Designing a nanobody against a RelE/ParE family toxin

The target is a type II toxin-antitoxin system toxin of the RelE/ParE family, from Pseudomonadota, and the sequence may cover just one domain.

Target sequence: MNAQHAHKLKLILSAMHVAEQADDLRAPASWRLHTLSGRYVGYWSLTVNGNWRVIFKFVGNDIELVDYLDYH

The binder is a 126-residue nanobody, numbered sequentially rather than by an antibody scheme.

Starting sequence: QVQLQESGGGLVQAGGSLRLSCAASERIGDNYIVGWFRQGPGKEREFAAAITQLAGATYYADSVKGRFTISRDNDKNTVYLQMNSLKPDDTAVYYCAAGRLYLGRNMGGPEKFDYWGQGTQVTVSS

Structure prediction before any mutation:
């Protein structure tokens, strides 16, 4: 993991830690917060850099990280 | 199966410092968090500090923030807790734990952690 990805991940994780709802993660717009569909219904996505995504779900007001992966 | 082994506990005077180590028997996956819980006399096990394996993000309970520093050495599969400015109230058994990354109050509490060490005693005398 390069240093730029690590820094952006730390910012995202910090925001997720204090978030209580999805709207808390809509800024900055570069994260491109959105829900997923199909077999990933109920999951959310944030963009870290390029094609890299953090996939997560809410458990009540808390967040469980599901994956960190590269979409091609 | 991952096994966790704590070390570095002991007796120290108030104001002193200790460094705890948590050695994992194998590499812990990137989607995991490793942390420290503590249980003082007559108290429930409470969250102290944690570090994510992905990106090394750190989290602290308010009671230890500014005094404790969590860090990791991925080459040694080891997480450290540097404890400074120790107080008698820090007296506890300190447990290393690992689990899936859950971002919530107190990291979701001890029930969100799948792997536990046996604990190391820290005693802070006045």
């Amino acid at each position: 993991m390069n240093a730029q990805h690590a820094h952006k991940l730390k910012l995202i994780l910090s925001a997720m830690h204090v978030a209580e709802q999805a709207d808390d993660l809509r800024a900055p717009a570069s994260w491109r917060l959105h829900t997923l569909s199909g077999r990933y219904v109920g999951y959310w996505s944030l963009t870290v850099n390029g094609n890299w995504r953090v996939i997560f779900k809410f458990v009540g007001n808390d967040i469980e990280l599901v994956d960190y992966l590269d979409y091609h | 199966q991952v096994q966790l082994q704590e070390s570095g506990g002991g007796l120290v005077q108030a104001g002193g410092s200790l460094r705890l180590s948590c050695a994992a028997s194998e590499r812990i996956g990137d989607n995991y968090i490793v942390g420290w819980f503590r249980q003082g006399p007559g108290k429930e096990r409470e969250f102290a500090a944690a570090i994510t394996q992905l990106a090394g993000a750190t989290y602290y309970a308010d009671s230890v923030k500014g005094r404790f520093t969590i860090s990791r050495d991925n080459d040694k599969n080891t997480v450290y807790l540097q404890m400074n400015s120790l107080k008698p109230d820090d007296t506890a058994v300190y447990y290393c734990a690992a689990g899936r990354l859950y971002l919530g109050r107190n990291m979701g509490g001890p029930e969100k952690f799948d792997y536990w060490g046996q604990g190391t005693q820290v005693t802070v005398s006045s």

The target's site combines a helical face, including L9, K10, L13, M16 and H17, with strand residues V59, D62 to V66, and Y68. At the outset, the binder's CDR2 lies mainly against the helix, while CDR3 spans helix and strand. All structures and binding effects here come from computation, not experiment. Each variant is built on the best design so far, the incumbent, and compared with it.

Might Y59→N + Y102→A make this a weaker binder? Yes, it is predicted to be much weaker. The binder's Y59 rests on target H17, while Y102 lies against target V59 and D62 and hydrogen-bonds to the latter. The variant cannot be placed reliably on the target. Removing both rings probably costs too much contact surface, though their shares cannot be separated.

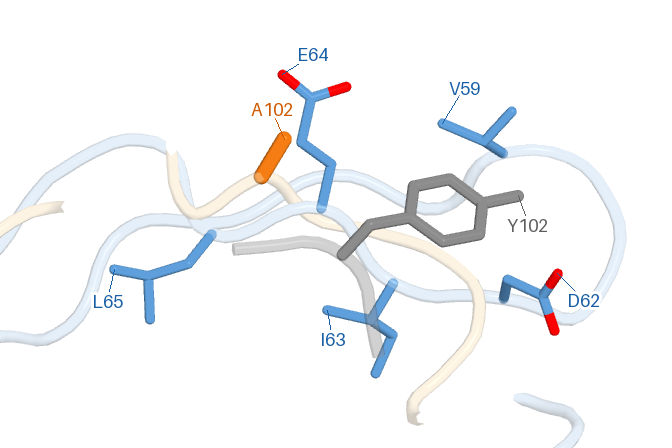
Y102→A, laid onto the earlier design's pose near target V59 and D62 to L65, with the old side chain gray, the new one orange and target residues blue. Only one of the repeated predictions is pictured each time, with dashes for its possible hydrogen bonds; the text goes by what most predictions agree on, which may be fewer bonds.

Is A55→S + A57→S an upgrade over the incumbent? No, it is a large predicted downgrade. These CDR2 alanines touch target L9 and L13 respectively, and with serines no dependable binding geometry emerges. Hydroxyls pressed against leucines would give up water without gaining a partner, a plausible cost for the pair.

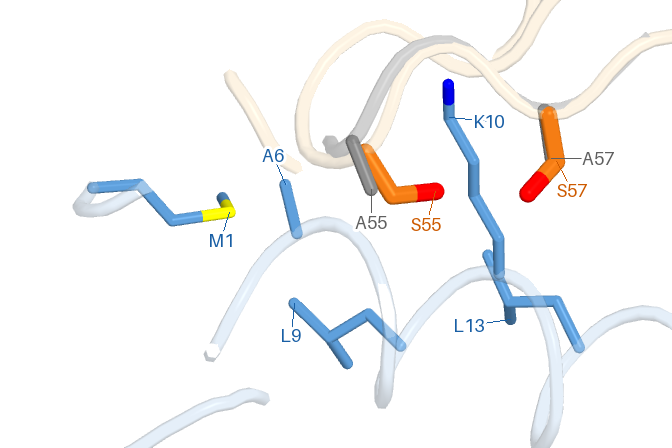
A55→S + A57→S, laid onto the earlier design's pose near target L9, K10 and L13.

Would G104→S be preferred for engaging the target? No, the incumbent is expected to bind better. In CDR3, G104 makes a backbone hydrogen bond to target H17, whereas the serine variant's placement is uncertain. Glycine may permit a backbone shape or a close approach that a side chain obstructs.

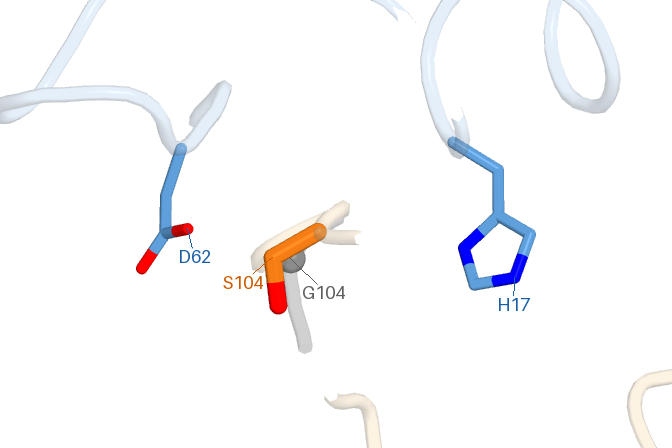
G104→S, with target H17 and D62.

Does T52→V + Y59→W do anything to binding? Not really, it is computed to be about neutral. Binder position 52 only grazes target L13 either way, while W59 keeps the H17 contact and also reaches L13. The binder's R105 and N106 gain hydrogen bonds to target D62, but Y102 lets go of D62 and L103 of H17. Gains and losses may cancel, and the starting design stays.

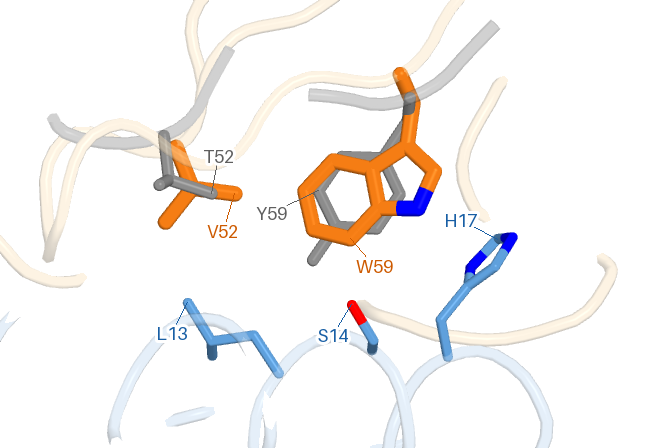
T52→V + Y59→W, with target L13, S14 and H17.

Could A57→V weaken the binder? No, it is in fact predicted to strengthen it. Alanine touches only target L13, while valine also reaches K10, whose side chain has a long hydrocarbon stem. The binder's N31 gains contact with target L65 and V66, and L54 with L65, although Y102 loses its hold on D62. A slightly larger nonpolar group seems to fill the space against the helix better. This variant becomes the incumbent.

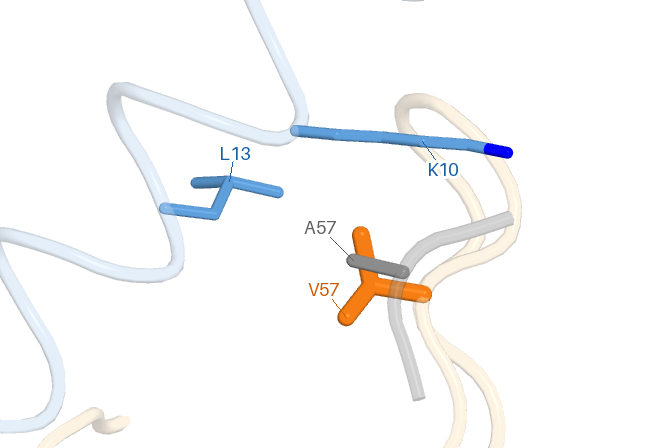
A57→V, with target K10 and L13.

Does T52→S + L54→Q improve on the new incumbent? No, the prediction is a steep decline. The binder's T52 just brushes target L13, but L54 nestles among target L9, L65 and Y68, linking helix and strand. The variant finds no convincing fit. A polar amide in that hydrophobic patch is the likelier culprit, though it is not tested alone.

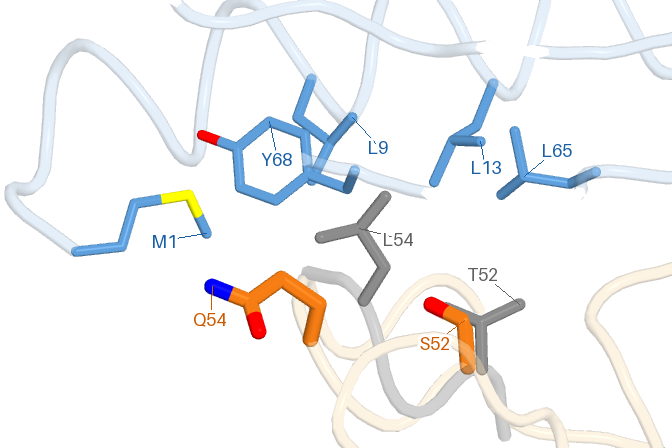
T52→S + L54→Q, with target L9, L13, L65 and Y68.

Would we prefer Y102→F for engaging the target? No, the incumbent is modelled to bind far better. The binder's Y102 now lies against target V59 and E64 and hydrogen-bonds to E64. Phenylalanine keeps the ring contacts but cannot make that bond. Hydrogen bonds from binder R105 and N106 to target D62 also vanish, as does N31's contact with target V66. The hydroxyl may therefore help seat the whole loop.

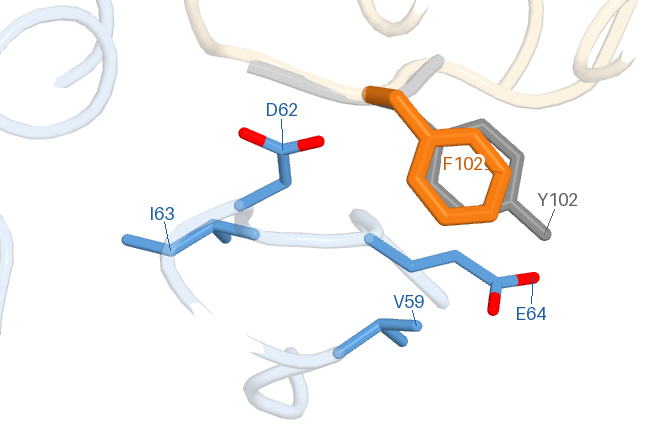
Y102→F, with target V59, D62, I63 and E64.

Does N31→W + R105→D affect binding at all? Yes, it sharply weakens predicted binding. In CDR1, N31 touches target L65 and V66 and hydrogen-bonds to the V66 backbone. In CDR3, R105 forms a salt bridge with target E20 and a backbone hydrogen bond to D62. The variant has no trustworthy placement. Tryptophan could crowd the strand, and aspartate could repel those acidic neighbours.

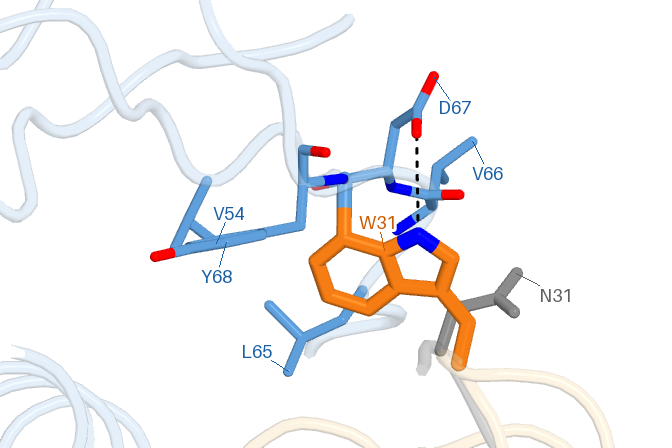
N31→W, with target L65, V66, D67 and Y68.

Might N31→G + L54→G leave us with a weaker binder? Yes, a far weaker one by prediction. Glycines remove both the amide that bonds to the target's V66 backbone and the leucine that meets its L9, L65 and Y68. How the variant would sit is unresolved. Presumably the patch is left uncovered, and the loops may also become floppier.

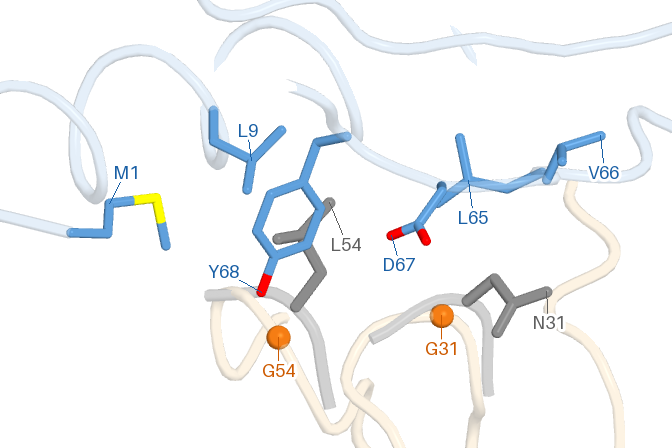
N31→G + L54→G, with target L9, L65, V66 and Y68.

Is G109→L + D114→A an upgrade? Yes, it is a computed upgrade, and both substitutions are carried forward. Neither CDR3 position touches the target consistently, before or after, and the only contact change is that binder N31 loses its packing against target V66. The contacts do not explain this gain.

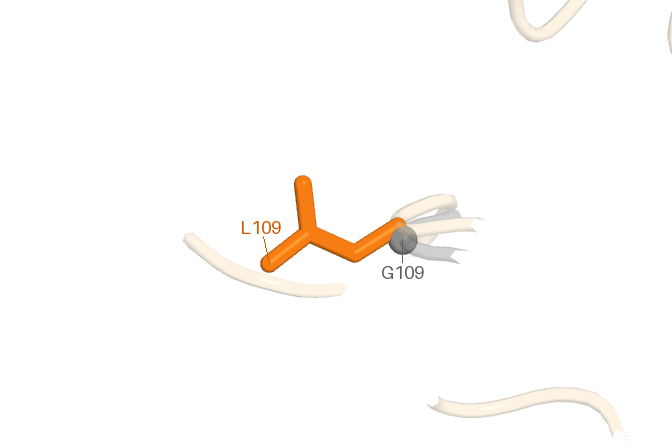
G109→L, with no target residue close enough to be drawn.

Would Y59→F + K112→R be preferred over that incumbent? Yes, it is expected to bind better, and it takes over. The binder's F59 rests on target H17 as tyrosine did. K112 has no lasting target contact, but R112 forms a salt bridge with target D62. Meanwhile, binder N106 loses its side-chain contacts with D62, and Y102 its hydrogen bond to target E64, so that bond is evidently not indispensable. The salt bridge is an attractive explanation, but neither substitution is isolated.

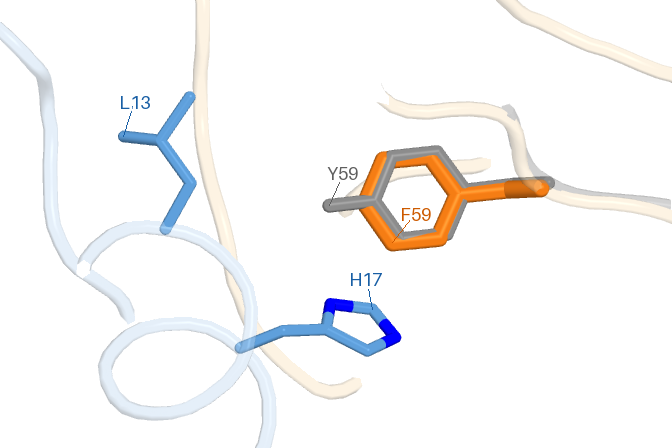
Y59→F, with target L13 and H17.

Does L54→G + G104→E make any difference? Yes, predicted binding falls greatly, and no clear bound arrangement remains. The binder loses the leucine lying among target L9, L65 and Y68, and gains a bulky acid where glycine's backbone bonds to target H17. Either could be damaging, given that even serine is unfavorable at 104.

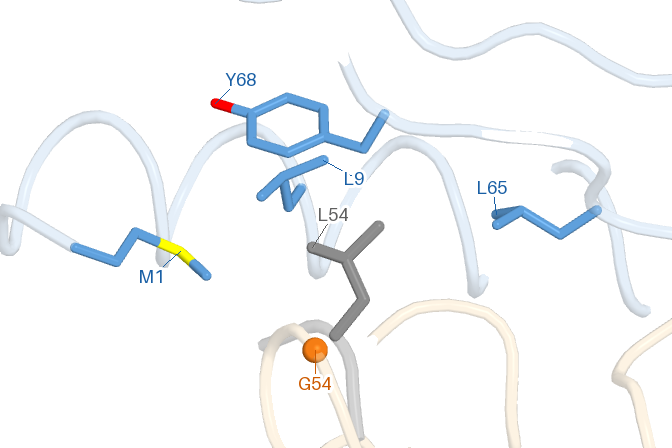
L54→G, laid onto the earlier design's pose near target M1, L9, L65 and Y68.

Could Y102→H make the binder weaker? Yes, it is modelled as weaker. Tyrosine lies against target V59 and E64, whereas histidine only skims I63 and E64. The binder's R100 trades its salt bridge with E64 for simple contact, and N31 loses its hold on target L65 and V66, although N106 regains contact with D62. The smaller ring seems to support the interface along the strand less well.

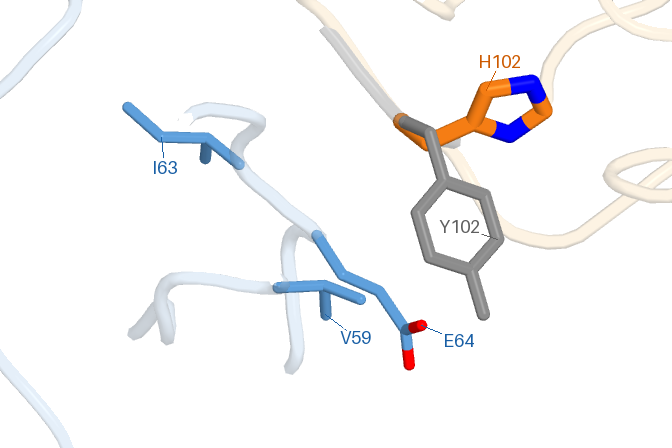
Y102→H, with target V59, I63 and E64.

Is L54→T + A55→K a step up? No, it is predicted to be a long step down. Both original CDR2 residues touch target L9, with L54 also reaching L65 and Y68, and the variant's position on the target is unsettled. Threonine is shorter and more polar than leucine, while lysine brings bulk and positive charge near target K10. Both may suit this patch poorly.

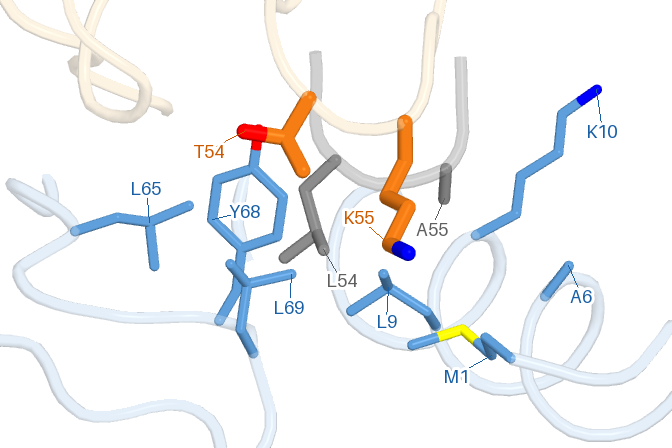
L54→T + A55→K, with target L9, K10, L65 and Y68.

Would F59→S be the better choice for engaging the target? No, the incumbent is computed to bind much better. Phenylalanine covers target H17, while serine keeps no regular target contact. The binder's L103 also leaves H17, and T52 leaves target L13. Restored hydrogen bonds from binder Y102 to E64 and N106 to D62 do not compensate. Since tyrosine, tryptophan and phenylalanine all appear in competitive designs, an aromatic ring seems to be what counts here.

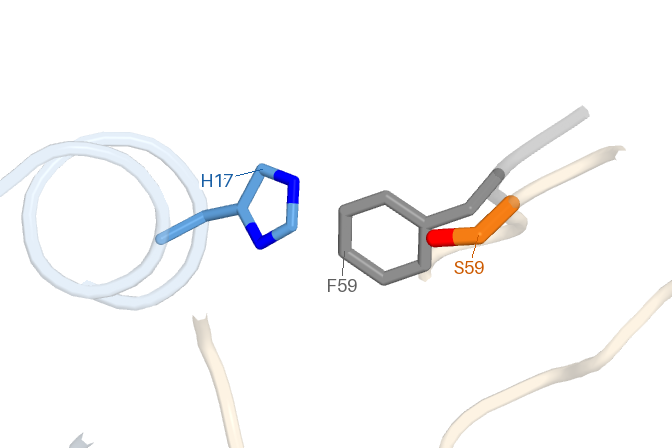
F59→S, with target H17.

Does A55→F + R100→K change binding? Yes, it is expected to weaken it severely. The binder's A55 touches only target L9, while F55 also reaches M1, A6 and K10. K100 preserves arginine's salt bridge with target E64. Binder Y102 gains a hydrogen bond to E64 and N106 touches D62, but T52 loses target L13. These contacts hardly account for the drop. The large ring may displace CDR2, but the lysine cannot be cleared of blame.

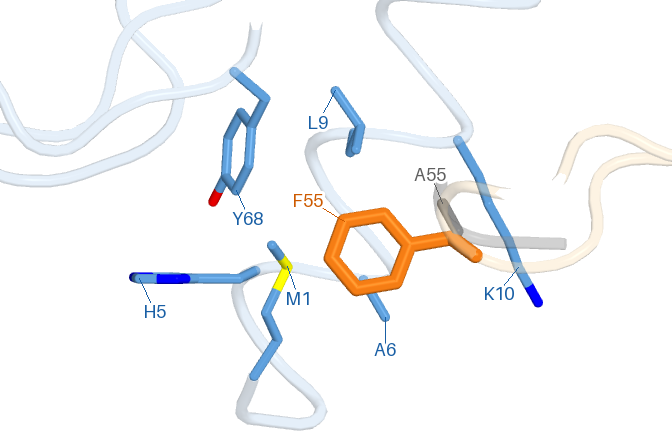
A55→F, with target M1, A6, L9 and K10.

Might R100→P + L103→D give a weaker binder? Yes, a much weaker one is predicted, with no reliable docking arrangement. The binder's R100 pairs with target E64, while L103 lies against target L13, M16 and H17 and bonds backbone to backbone with I63. Proline removes the charge and constrains the loop, and aspartate would put a charge against a largely nonpolar surface.

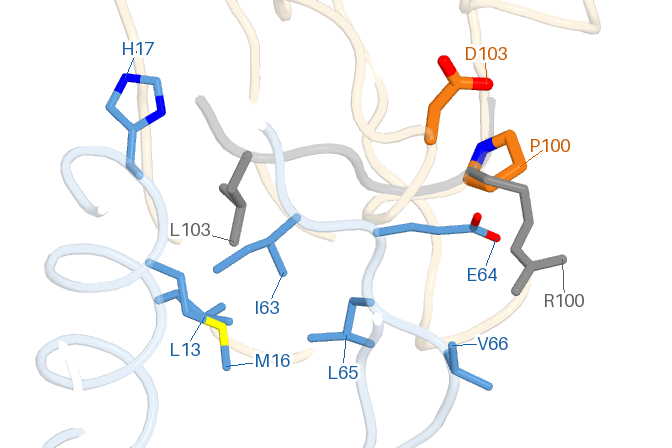
R100→P + L103→D, laid onto the earlier design's pose near target L13, M16, H17, I63 and E64.

Is N31→S + L103→G an upgrade on the incumbent? No, it is a major computed downgrade, and the variant's fit cannot be established. Serine may be too short to reproduce N31's bond to the target's V66 backbone. Glycine could in principle keep L103's backbone bond to target I63, but offers no side chain to L13, M16 and H17.

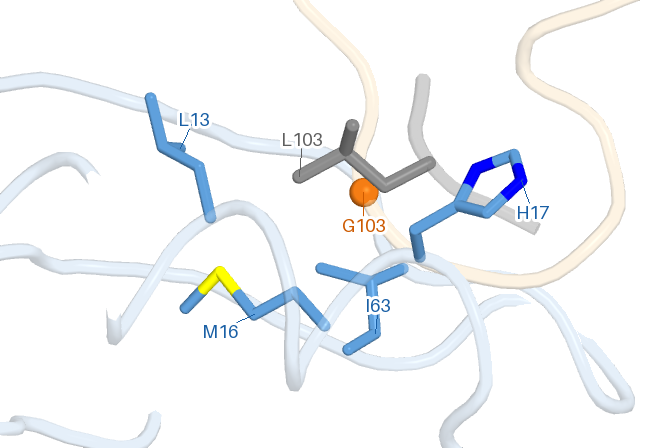
L103→G, with target L13, M16, H17 and I63.

The best design overall therefore carries A57→V + Y59→F + G109→L + K112→R + D114→A. It is predicted to bind far better than the starting nanobody, with a confidently modelled interface.

Final sequence: QVQLQESGGGLVQAGGSLRLSCAASERIGDNYIVGWFRQGPGKEREFAAAITQLAGVTFYADSVKGRFTISRDNDKNTVYLQMNSLKPDDTAVYYCAAGRLYLGRNMGLPERFAYWGQGTQVTVSS

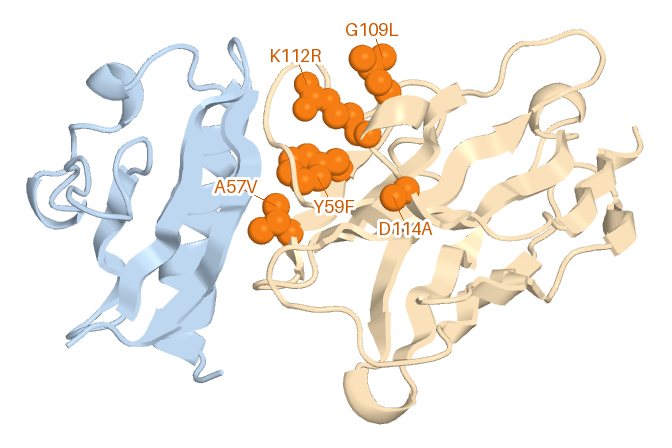
The final complex, with the target pale blue, the binder pale orange and side chains that differ from the start as orange spheres.

What does this target want from a binder? Along its helix, the predictions favor well-fitted nonpolar side chains: binder V57 against target K10 and L13, and an aromatic ring at 59 against H17. They also favor keeping L54 among target L9, L65 and Y68, a small A55 beside L9, and L103 against L13, M16 and H17, although these positions were changed only in pairs.

Along the strand, the favored design bonds the backbones of binder L101 and L103 to target L65 and I63, and N31 to the V66 backbone. Tyrosine is preferred at 102, against target V59 and E64, and binder R100 and R112 meet the acidic target residues E64 and D62.

The predictions argue against losing the ring at 59, exchanging Y102 for phenylalanine or histidine, or adding a side chain at G104. With less certainty about individual blame, they also discourage shrinking either leucine at 54 and 103 or making it polar, adding bulk at 31 or 55, and bringing negative charge near the target's acidic residues.